A lone valine sits on a target helix among lysines, an asparagine and an aspartate. It offers a binder a small greasy foothold in otherwise polar, charged surroundings, and beside it runs a loop that brings its own asparagine, glutamate and leucine. The target is RRP41 from Hepatospora eriocheir, a relative of a core subunit of the RNA-degrading exosome. The binder is a nanobody, a single antibody domain that reaches out with loops called CDRs. Everything here, structures and outcomes alike, is computed, not measured.

Target sequence: MDQNVRLDGRQSNELRNTTIKKINEQVIFSQGLTSVRVFTEKSDKFEVKILDSDDIDRKVFEMKLKLERLFTPLINQTEVAVNLYVIQDNGSLFSSLVNAITICFCYSGIHLNDFVVGITLNQNLDLCLIEEKKEDYLNLVYSVKNDKILYLESVGKIYSEFLVERIETGIKATKVLHNDLVNKILIN

Starting nanobody sequence: QVQLVESGGGLVQAGDSLTLSCAASGRTISDYSMGWFRQHPGKEREFVASIAKGADITYYADSVKGRFTISRDDVKNMVYLQMNSLKPEDTAVYYCAATEGLGLFEREEEYDYWGQGTQVTVSS

In silico complex, binder last:
Amino acid sequence: MDQNVRLDGRQSNELRNTTIKKINEQVIFSQGLTSVRVFTEKSDKFEVKILDSDDIDRKVFEMKLKLERLFTPLINQTEVAVNLYVIQDNGSLFSSLVNAITICFCYSGIHLNDFVVGITLNQNLDLCLIEEKKEDYLNLVYSVKNDKILYLESVGKIYSEFLVERIETGIKATKVLHNDLVNKILIN
Amino acid sequence: QVQLVESGGGLVQAGDSLTLSCAASGRTISDYSMGWFRQHPGKEREFVASIAKGADITYYADSVKGRFTISRDDVKNMVYLQMNSLKPEDTAVYYCAATEGLGLFEREEEYDYWGQGTQVTVSS
Repeated sequence: MDQNVRLDGRQSNELRNTTIKKINEQVIFSQGLTSVRVFTEKSDKFEVKILDSDDIDRKVFEMKLKLERLFTPLINQTEVAVNLYVIQDNGSLFSSLVNAITICFCYSGIHLNDFVVGITLNQNLDLCLIEEKKEDYLNLVYSVKNDKILYLESVGKIYSEFLVERIETGIKATKVLHNDLVNKILIN
Repeated sequence: QVQLVESGGGLVQAGDSLTLSCAASGRTISDYSMGWFRQHPGKEREFVASIAKGADITYYADSVKGRFTISRDDVKNMVYLQMNSLKPEDTAVYYCAATEGLGLFEREEEYDYWGQGTQVTVSS
């Protein structure tokens, strides 16, 4: 019997399965049971819209701002809006939205200065929702092309003696996920 | 389903280099994360190196970091372990291992498929 098996049967450093489906002008991206629909439209400025949500919800508004601030310096074309519809949130939502936007831009022909990948972790990689609610975690977004951290957020308390190790593991995990996503983009 | 066969072991002098090969059959290794483990006489098997599925993202035990390099060739269906600056402490049976999971695997229980091993002996 495997030791250190998580509630969903994964090992500590195991990532969830990803799927990418392109339907007309829209992309459905899943990372485990977290599933989102993403598509672009013309706009007078770059913006991120989270559909079917209350704009006065503080968490939704903060998510929109985080995503806009992250992607604004990465895109060459600013007359685009990115529309996000969360089909299911089973954890790692912020990092899954980062990945969904990146994938959508690849299919839409919108040039990114950088291919960026997000992951949510603590001692375990790619957290599901139960894990997020149970323990503190990090959101990490990494630029694989430029080999640098673009975003790092601690939710809760992360002790300093674990922080470096977790960042290093998270960076490696973003590189593994990057290759997985690129391969799936190429075959769709 | 995947079958793994290691080769390239032998007797070498301290300071020498040696390349181990792992030939896979039955399935393409592009679907697998791959690893090398070793077992010293009278001891438990220990992690040496791993390389992620579909990528050249690698992970090394501290004892071999900077001296050993794992690589994969998905077209030839091969995994390699380049061992430089060999020490007598590197004397062991080396095993190639595989798992279908996506991730960074360093524990032997995370790997489902194993080769029979190849002996490396480093004399002083």

Residues are numbered straight along each chain, not by an antibody scheme. The valine is target Val176. In the starting model, the binder's CDR2 lies along the helix, with Ile57 against Lys172, Lys175 and Val176. Its CDR3 reaches both helix and loop: Leu102 and Leu104 pair backbone to backbone with target Leu15 and Asn13, while their side chains cover nearby residues.

## Positions 55 and 99

What happens if CDR2 takes the mutation alanine 55 to valine while, at the start of CDR3, threonine 99 changes to asparagine? The design is predicted to bind better than the start, and becomes the current lead. Ala55 rests on target Asn179; Val55 keeps that contact and adds Val176. A larger greasy side chain plausibly suits that valine. Residue 99 has no steady target contact before or after, so its share is unclear, and the two mutations were not separated.

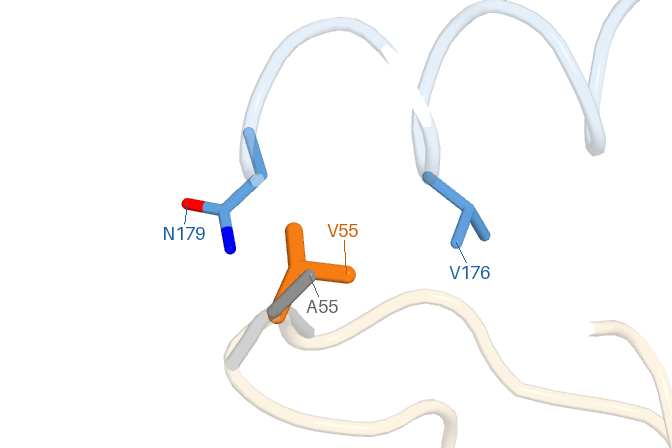
Alanine 55 to valine, with the old side chain gray, the new one orange, and target residues Val176 and Asn179 blue. Dashes in these pictures mark polar contacts in a single prediction; a bond that most other predictions lack is treated as absent in the text.

## Positions 52 and 105

Next, alanine 52 to threonine in CDR2 comes together with phenylalanine 105 to tyrosine in CDR3. Does adding a hydroxyl at both places help? This design scores far below the current lead, which stays. Before, Ala52 only grazes target Val176, and Phe105 lies against Glu14. Afterwards the model cannot place the binder with confidence, so the new contacts can't be read. Both mutations add polarity, but nothing here says which one matters.

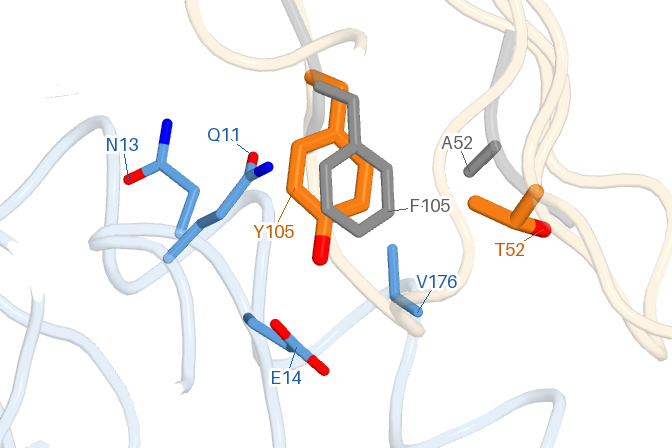
Phenylalanine 105 to tyrosine and alanine 52 to threonine, near target residues Gln11, Asn13, Glu14 and Val176.

## Position 107, to proline

Arg107, in CDR3, makes only slight contact with target Ser12. Could proline take its place? The design is expected to hurt binding badly, and the current lead stands. No trustworthy pose remains. So small a lost contact hardly explains so large a drop; proline's rigid ring, which restricts the backbone, may disturb the loop instead.

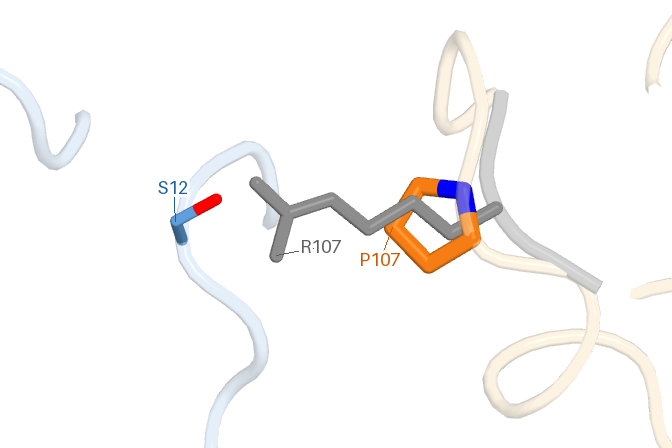
Arginine 107 to proline, laid onto the earlier design's pose, near target Ser12.

## Position 102, to tryptophan

How much room is there around Leu102, in CDR3? Leucine 102 to tryptophan tests it, and the design falls far behind in the prediction; the lead is unchanged. Leu102 shares a backbone hydrogen bond with target Leu15 and lies against Leu15, Val176 and Asp180. With tryptophan, the binder no longer settles in a reliable position. Both side chains are largely greasy, so the likelier problem is the bulk of the double ring.

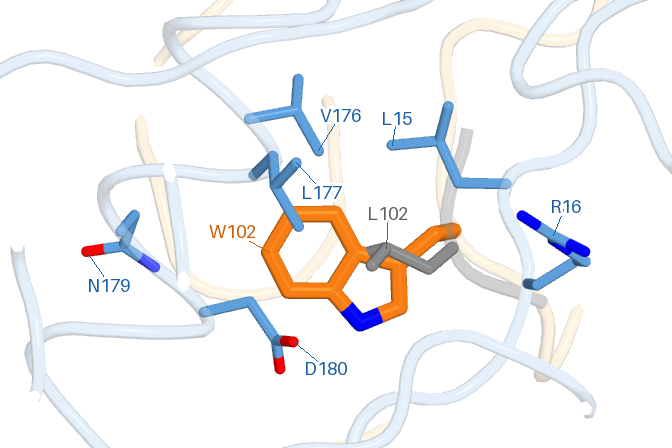
Leucine 102 to tryptophan, laid onto the earlier design's pose, near target residues Leu15, Val176 and Asp180.

## Position 106

Glu106, also in CDR3, has only a glancing contact with target Asn13. What does glutamate 106 to proline do? It is expected to hurt, and by a wide margin, so the lead stays put. The predicted placement becomes unreliable. As at 107, the old side chain was doing little, and a stiffened backbone is a reasonable suspect.

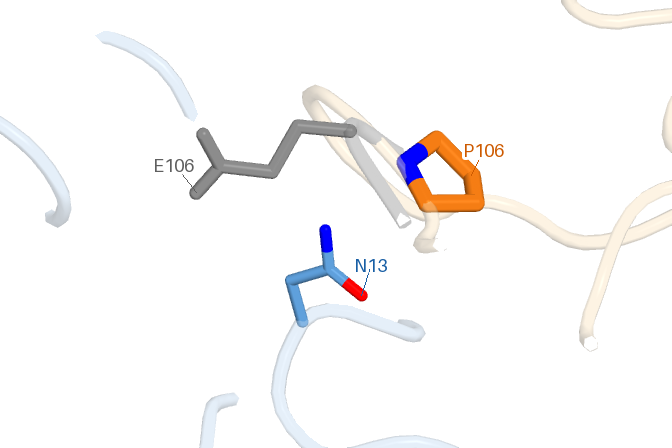
Glutamate 106 to proline, laid onto the earlier design's pose, near target Asn13.

## Position 104, to serine

Leu104 is a greasy CDR3 residue facing a mostly polar patch. Would leucine 104 to serine fit better? It is predicted to bind far worse, and the lead holds. Leu104 covers target Asn13, Lys172 and Ala173, while its backbone hydrogen-bonds to Asn13. Serine leaves no dependable pose. It is smaller and more polar, so it probably gives up the greasy cover that leucine provides.

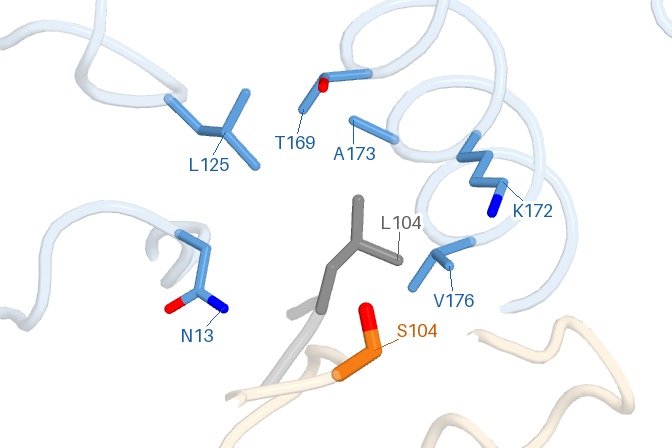
Leucine 104 to serine, laid onto the earlier design's pose, near target residues Asn13, Lys172 and Ala173.

## Position 59

Tyr59, in CDR2, lies against target Lys172. What if a big aromatic gives way to a small amide, tyrosine 59 to asparagine? This design comes out ahead in the prediction and becomes the current lead. Asn59 replaces the packing with a hydrogen bond to Lys172. A polar side chain plausibly suits a charged lysine here, even at the cost of surface area.

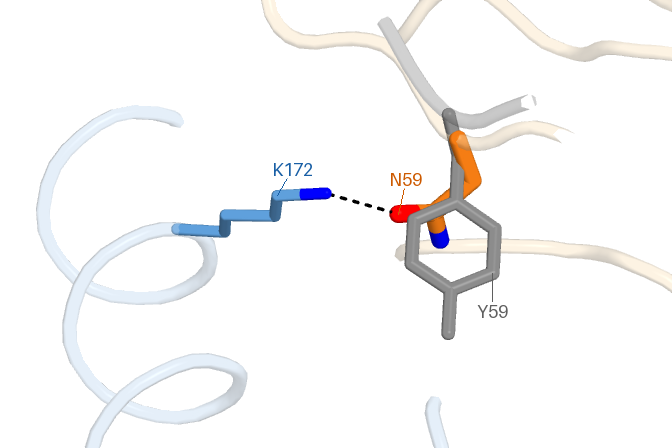
Tyrosine 59 to asparagine, near target Lys172.

## Positions 54 and 102

Now glycine 54 to histidine, in CDR2, is paired with leucine 102 to tyrosine. Can the interface take both larger side chains? The design scores far below the lead, which is kept. Gly54 gives a backbone hydrogen bond to target Asn179, and Leu102 has the contacts already described. Neither can be followed into the new model, which lacks a confident pose. Tyrosine, like tryptophan, puts a bulky ring at 102, but the histidine may share the blame.

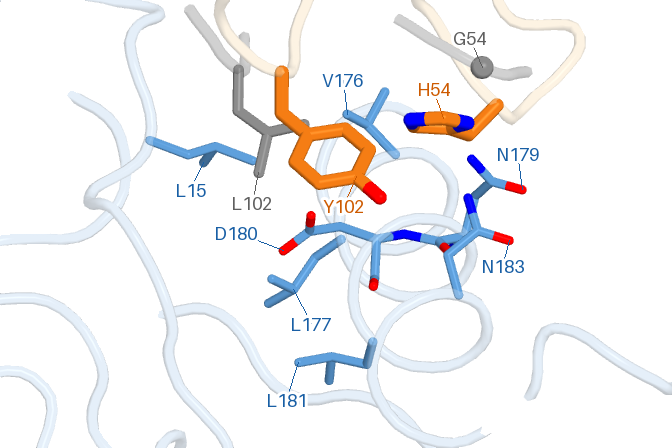
Leucine 102 to tyrosine and glycine 54 to histidine, laid onto the earlier design's pose, near target residues Leu15, Val176 and Asn179.

## Position 101

Gly101, in CDR3, has no side chain to offer and no steady target contact. What does glycine 101 to arginine bring? It is predicted to bind better, and the design becomes the current lead. Arg101 lies against target Glu14 and forms a salt bridge with it. Opposite charges attract, which is the likely reason for the gain.

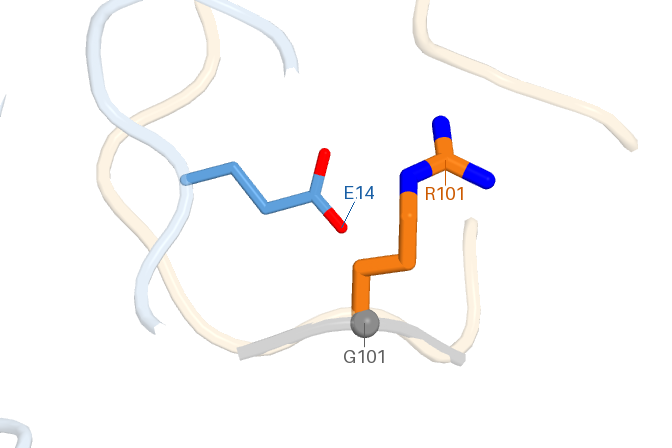
Glycine 101 to arginine, near target Glu14.

## Position 57, to valine

Ile57, in CDR2, spans target Lys172, Lys175 and Val176. Does trimming it, isoleucine 57 to valine, cost anything? The design scores about level with the lead, which stays as it was. Val57 touches the same three residues. The two side chains are alike in greasiness and in branching close to the backbone, so a near tie makes sense.

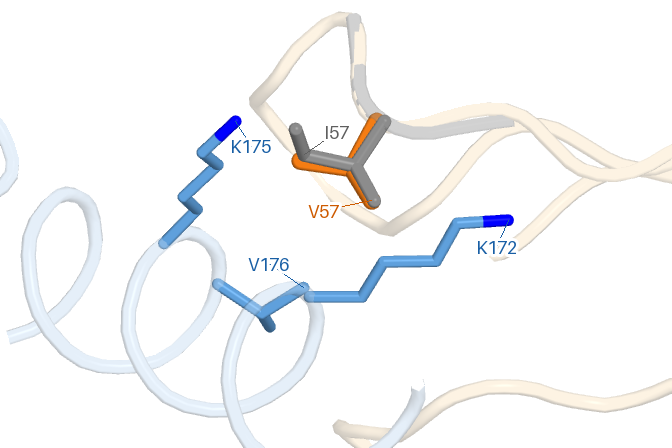
Isoleucine 57 to valine, near target residues Lys172, Lys175 and Val176.

## Positions 102 and 104

Suppose both CDR3 leucines change at once: leucine 102 to histidine and leucine 104 to alanine. How does the loop fare? Far worse, by the prediction, and the lead remains. In the lead, these leucines cover target Leu15, Val176, Asp180, Asn13, Lys172 and Ala173; in the new design no pose can be trusted. Histidine is more polar and alanine smaller, so greasy cover probably shrinks, though the two effects can't be told apart.

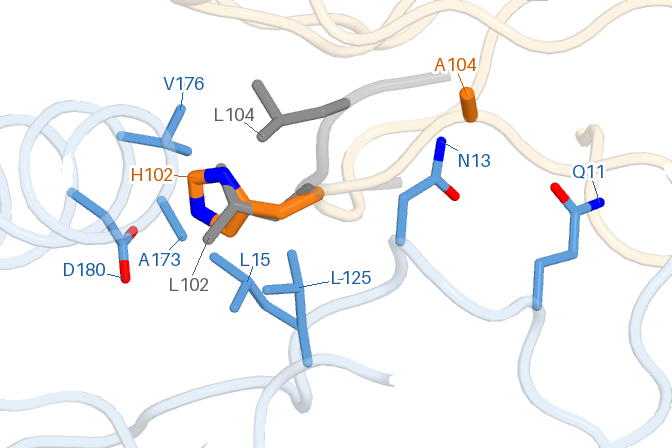
Leucine 102 to histidine and leucine 104 to alanine, near target residues Asn13, Leu15, Ala173 and Val176.

## Position 57, to leucine

Leucine has the same atoms as isoleucine, arranged differently. Is isoleucine 57 to leucine therefore harmless? No: the design is predicted to bind far worse, and the lead stays. Leu57 keeps Lys172 but loses Lys175 and Val176. Hydrogen bonds to Lys172 from Thr58's backbone and from Asn59 also vanish, as does Leu104's contact with Ala173. Since size and greasiness match, the position of the branch is the likely difference.

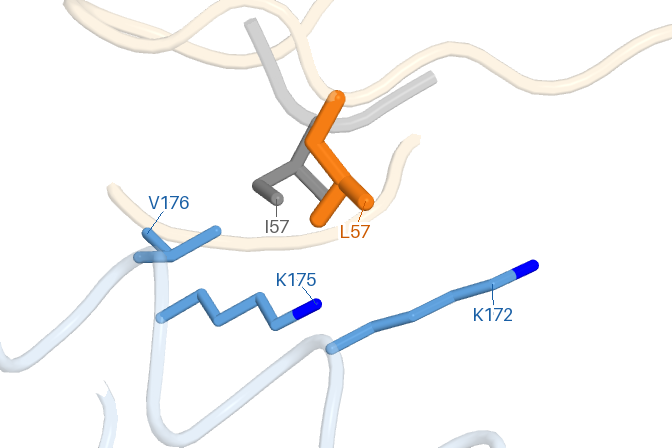
Isoleucine 57 to leucine, near target residues Lys172, Lys175 and Val176.

## Positions 104 and 110

What if leucine 104 to arginine joins glutamate 110 to proline, both in CDR3? The design lands far behind the lead in the prediction, and is not carried forward. Glu110 had lain against target Gln11, and Leu104 against Asn13, Lys172 and Ala173. The new pose is too uncertain to read. Arginine would bring positive charge close to Lys172, a plausible clash of like charges, but the proline may contribute too.

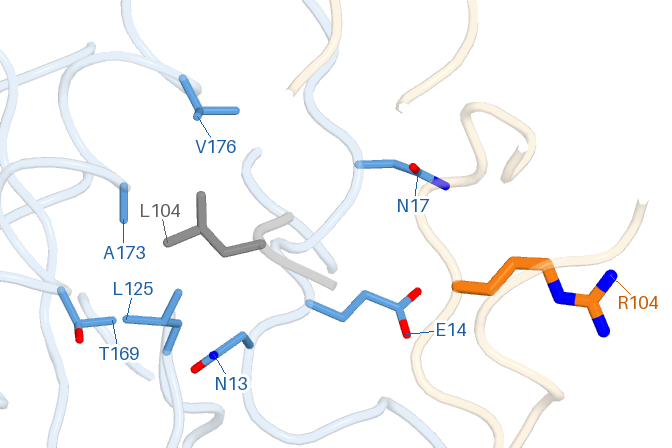
Leucine 104 to arginine, laid onto the earlier design's pose, near target residues Asn13, Glu14 and Ala173.

## Position 102, to methionine

Can any other side chain stand in at 102? Leucine 102 to methionine scores about the same as the lead, which is kept. Met102 preserves the backbone hydrogen bond with target Leu15 and the contacts with Leu15, Val176 and Asp180. Methionine is greasy, unbranched and ringless, which probably lets it fill leucine's place.

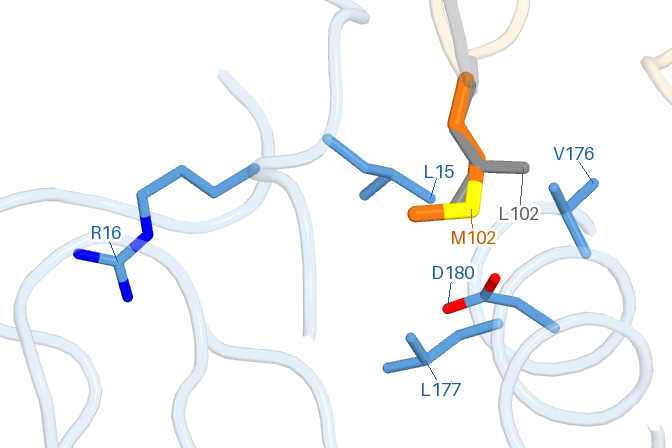
Leucine 102 to methionine, near target residues Leu15, Val176 and Asp180.

## Position 107, to leucine

In the current lead, Arg107 lies against target Asn4. Is arginine 107 to leucine a fair exchange? The design is predicted to bind worse, though the drop is not among the large ones, and the lead stands. Leu107 has no steady target contact. Being shorter and non-polar, it probably can't replace arginine's reach toward a polar asparagine.

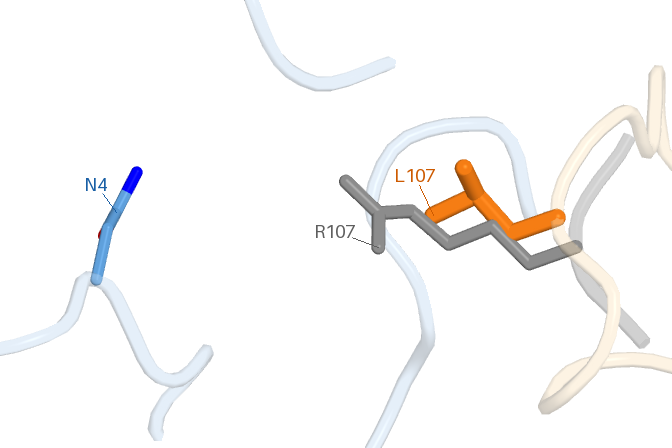
Arginine 107 to leucine, near target Asn4.

## What this target wants from a binder

The overall best is the design that gained arginine 101. It carries Val55, Asn99, Asn59 and Arg101, and is predicted to bind far better than the start.

Final nanobody sequence: QVQLVESGGGLVQAGDSLTLSCAASGRTISDYSMGWFRQHPGKEREFVASIAKGVDITNYADSVKGRFTISRDDVKNMVYLQMNSLKPEDTAVYYCAANERLGLFEREEEYDYWGQGTQVTVSS

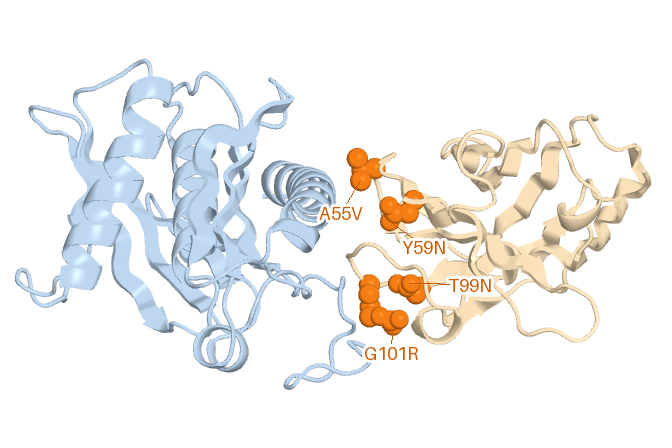
The whole final complex, with the target pale blue, the binder pale orange, and the side chains that differ from the start shown as orange spheres.

The predictions favor a greasy core with polar partners around it. At 102, leucine or methionine suits the ground between target Leu15 and Val176; tryptophan fares badly, as do tyrosine and histidine in paired designs. At 104, leucine is favored over serine, and also over alanine and arginine, though those two came with other mutations. At 57, isoleucine or valine works across Lys172, Lys175 and Val176, while leucine does not.

Around that core, the predictions favor matching the target's polarity and charge: asparagine 59 for Lys172, arginine 101 for Glu14, and arginine 107 beside Asn4. Valine 55 probably helps against Val176, but it arrived with asparagine 99.

The clearest things to avoid are proline at 106 or 107 and a bulky ring at 102. Changes at 52, 54, 105 and 110 appeared only in pairs that did poorly, so caution is sensible there, but no single one is shown to be at fault.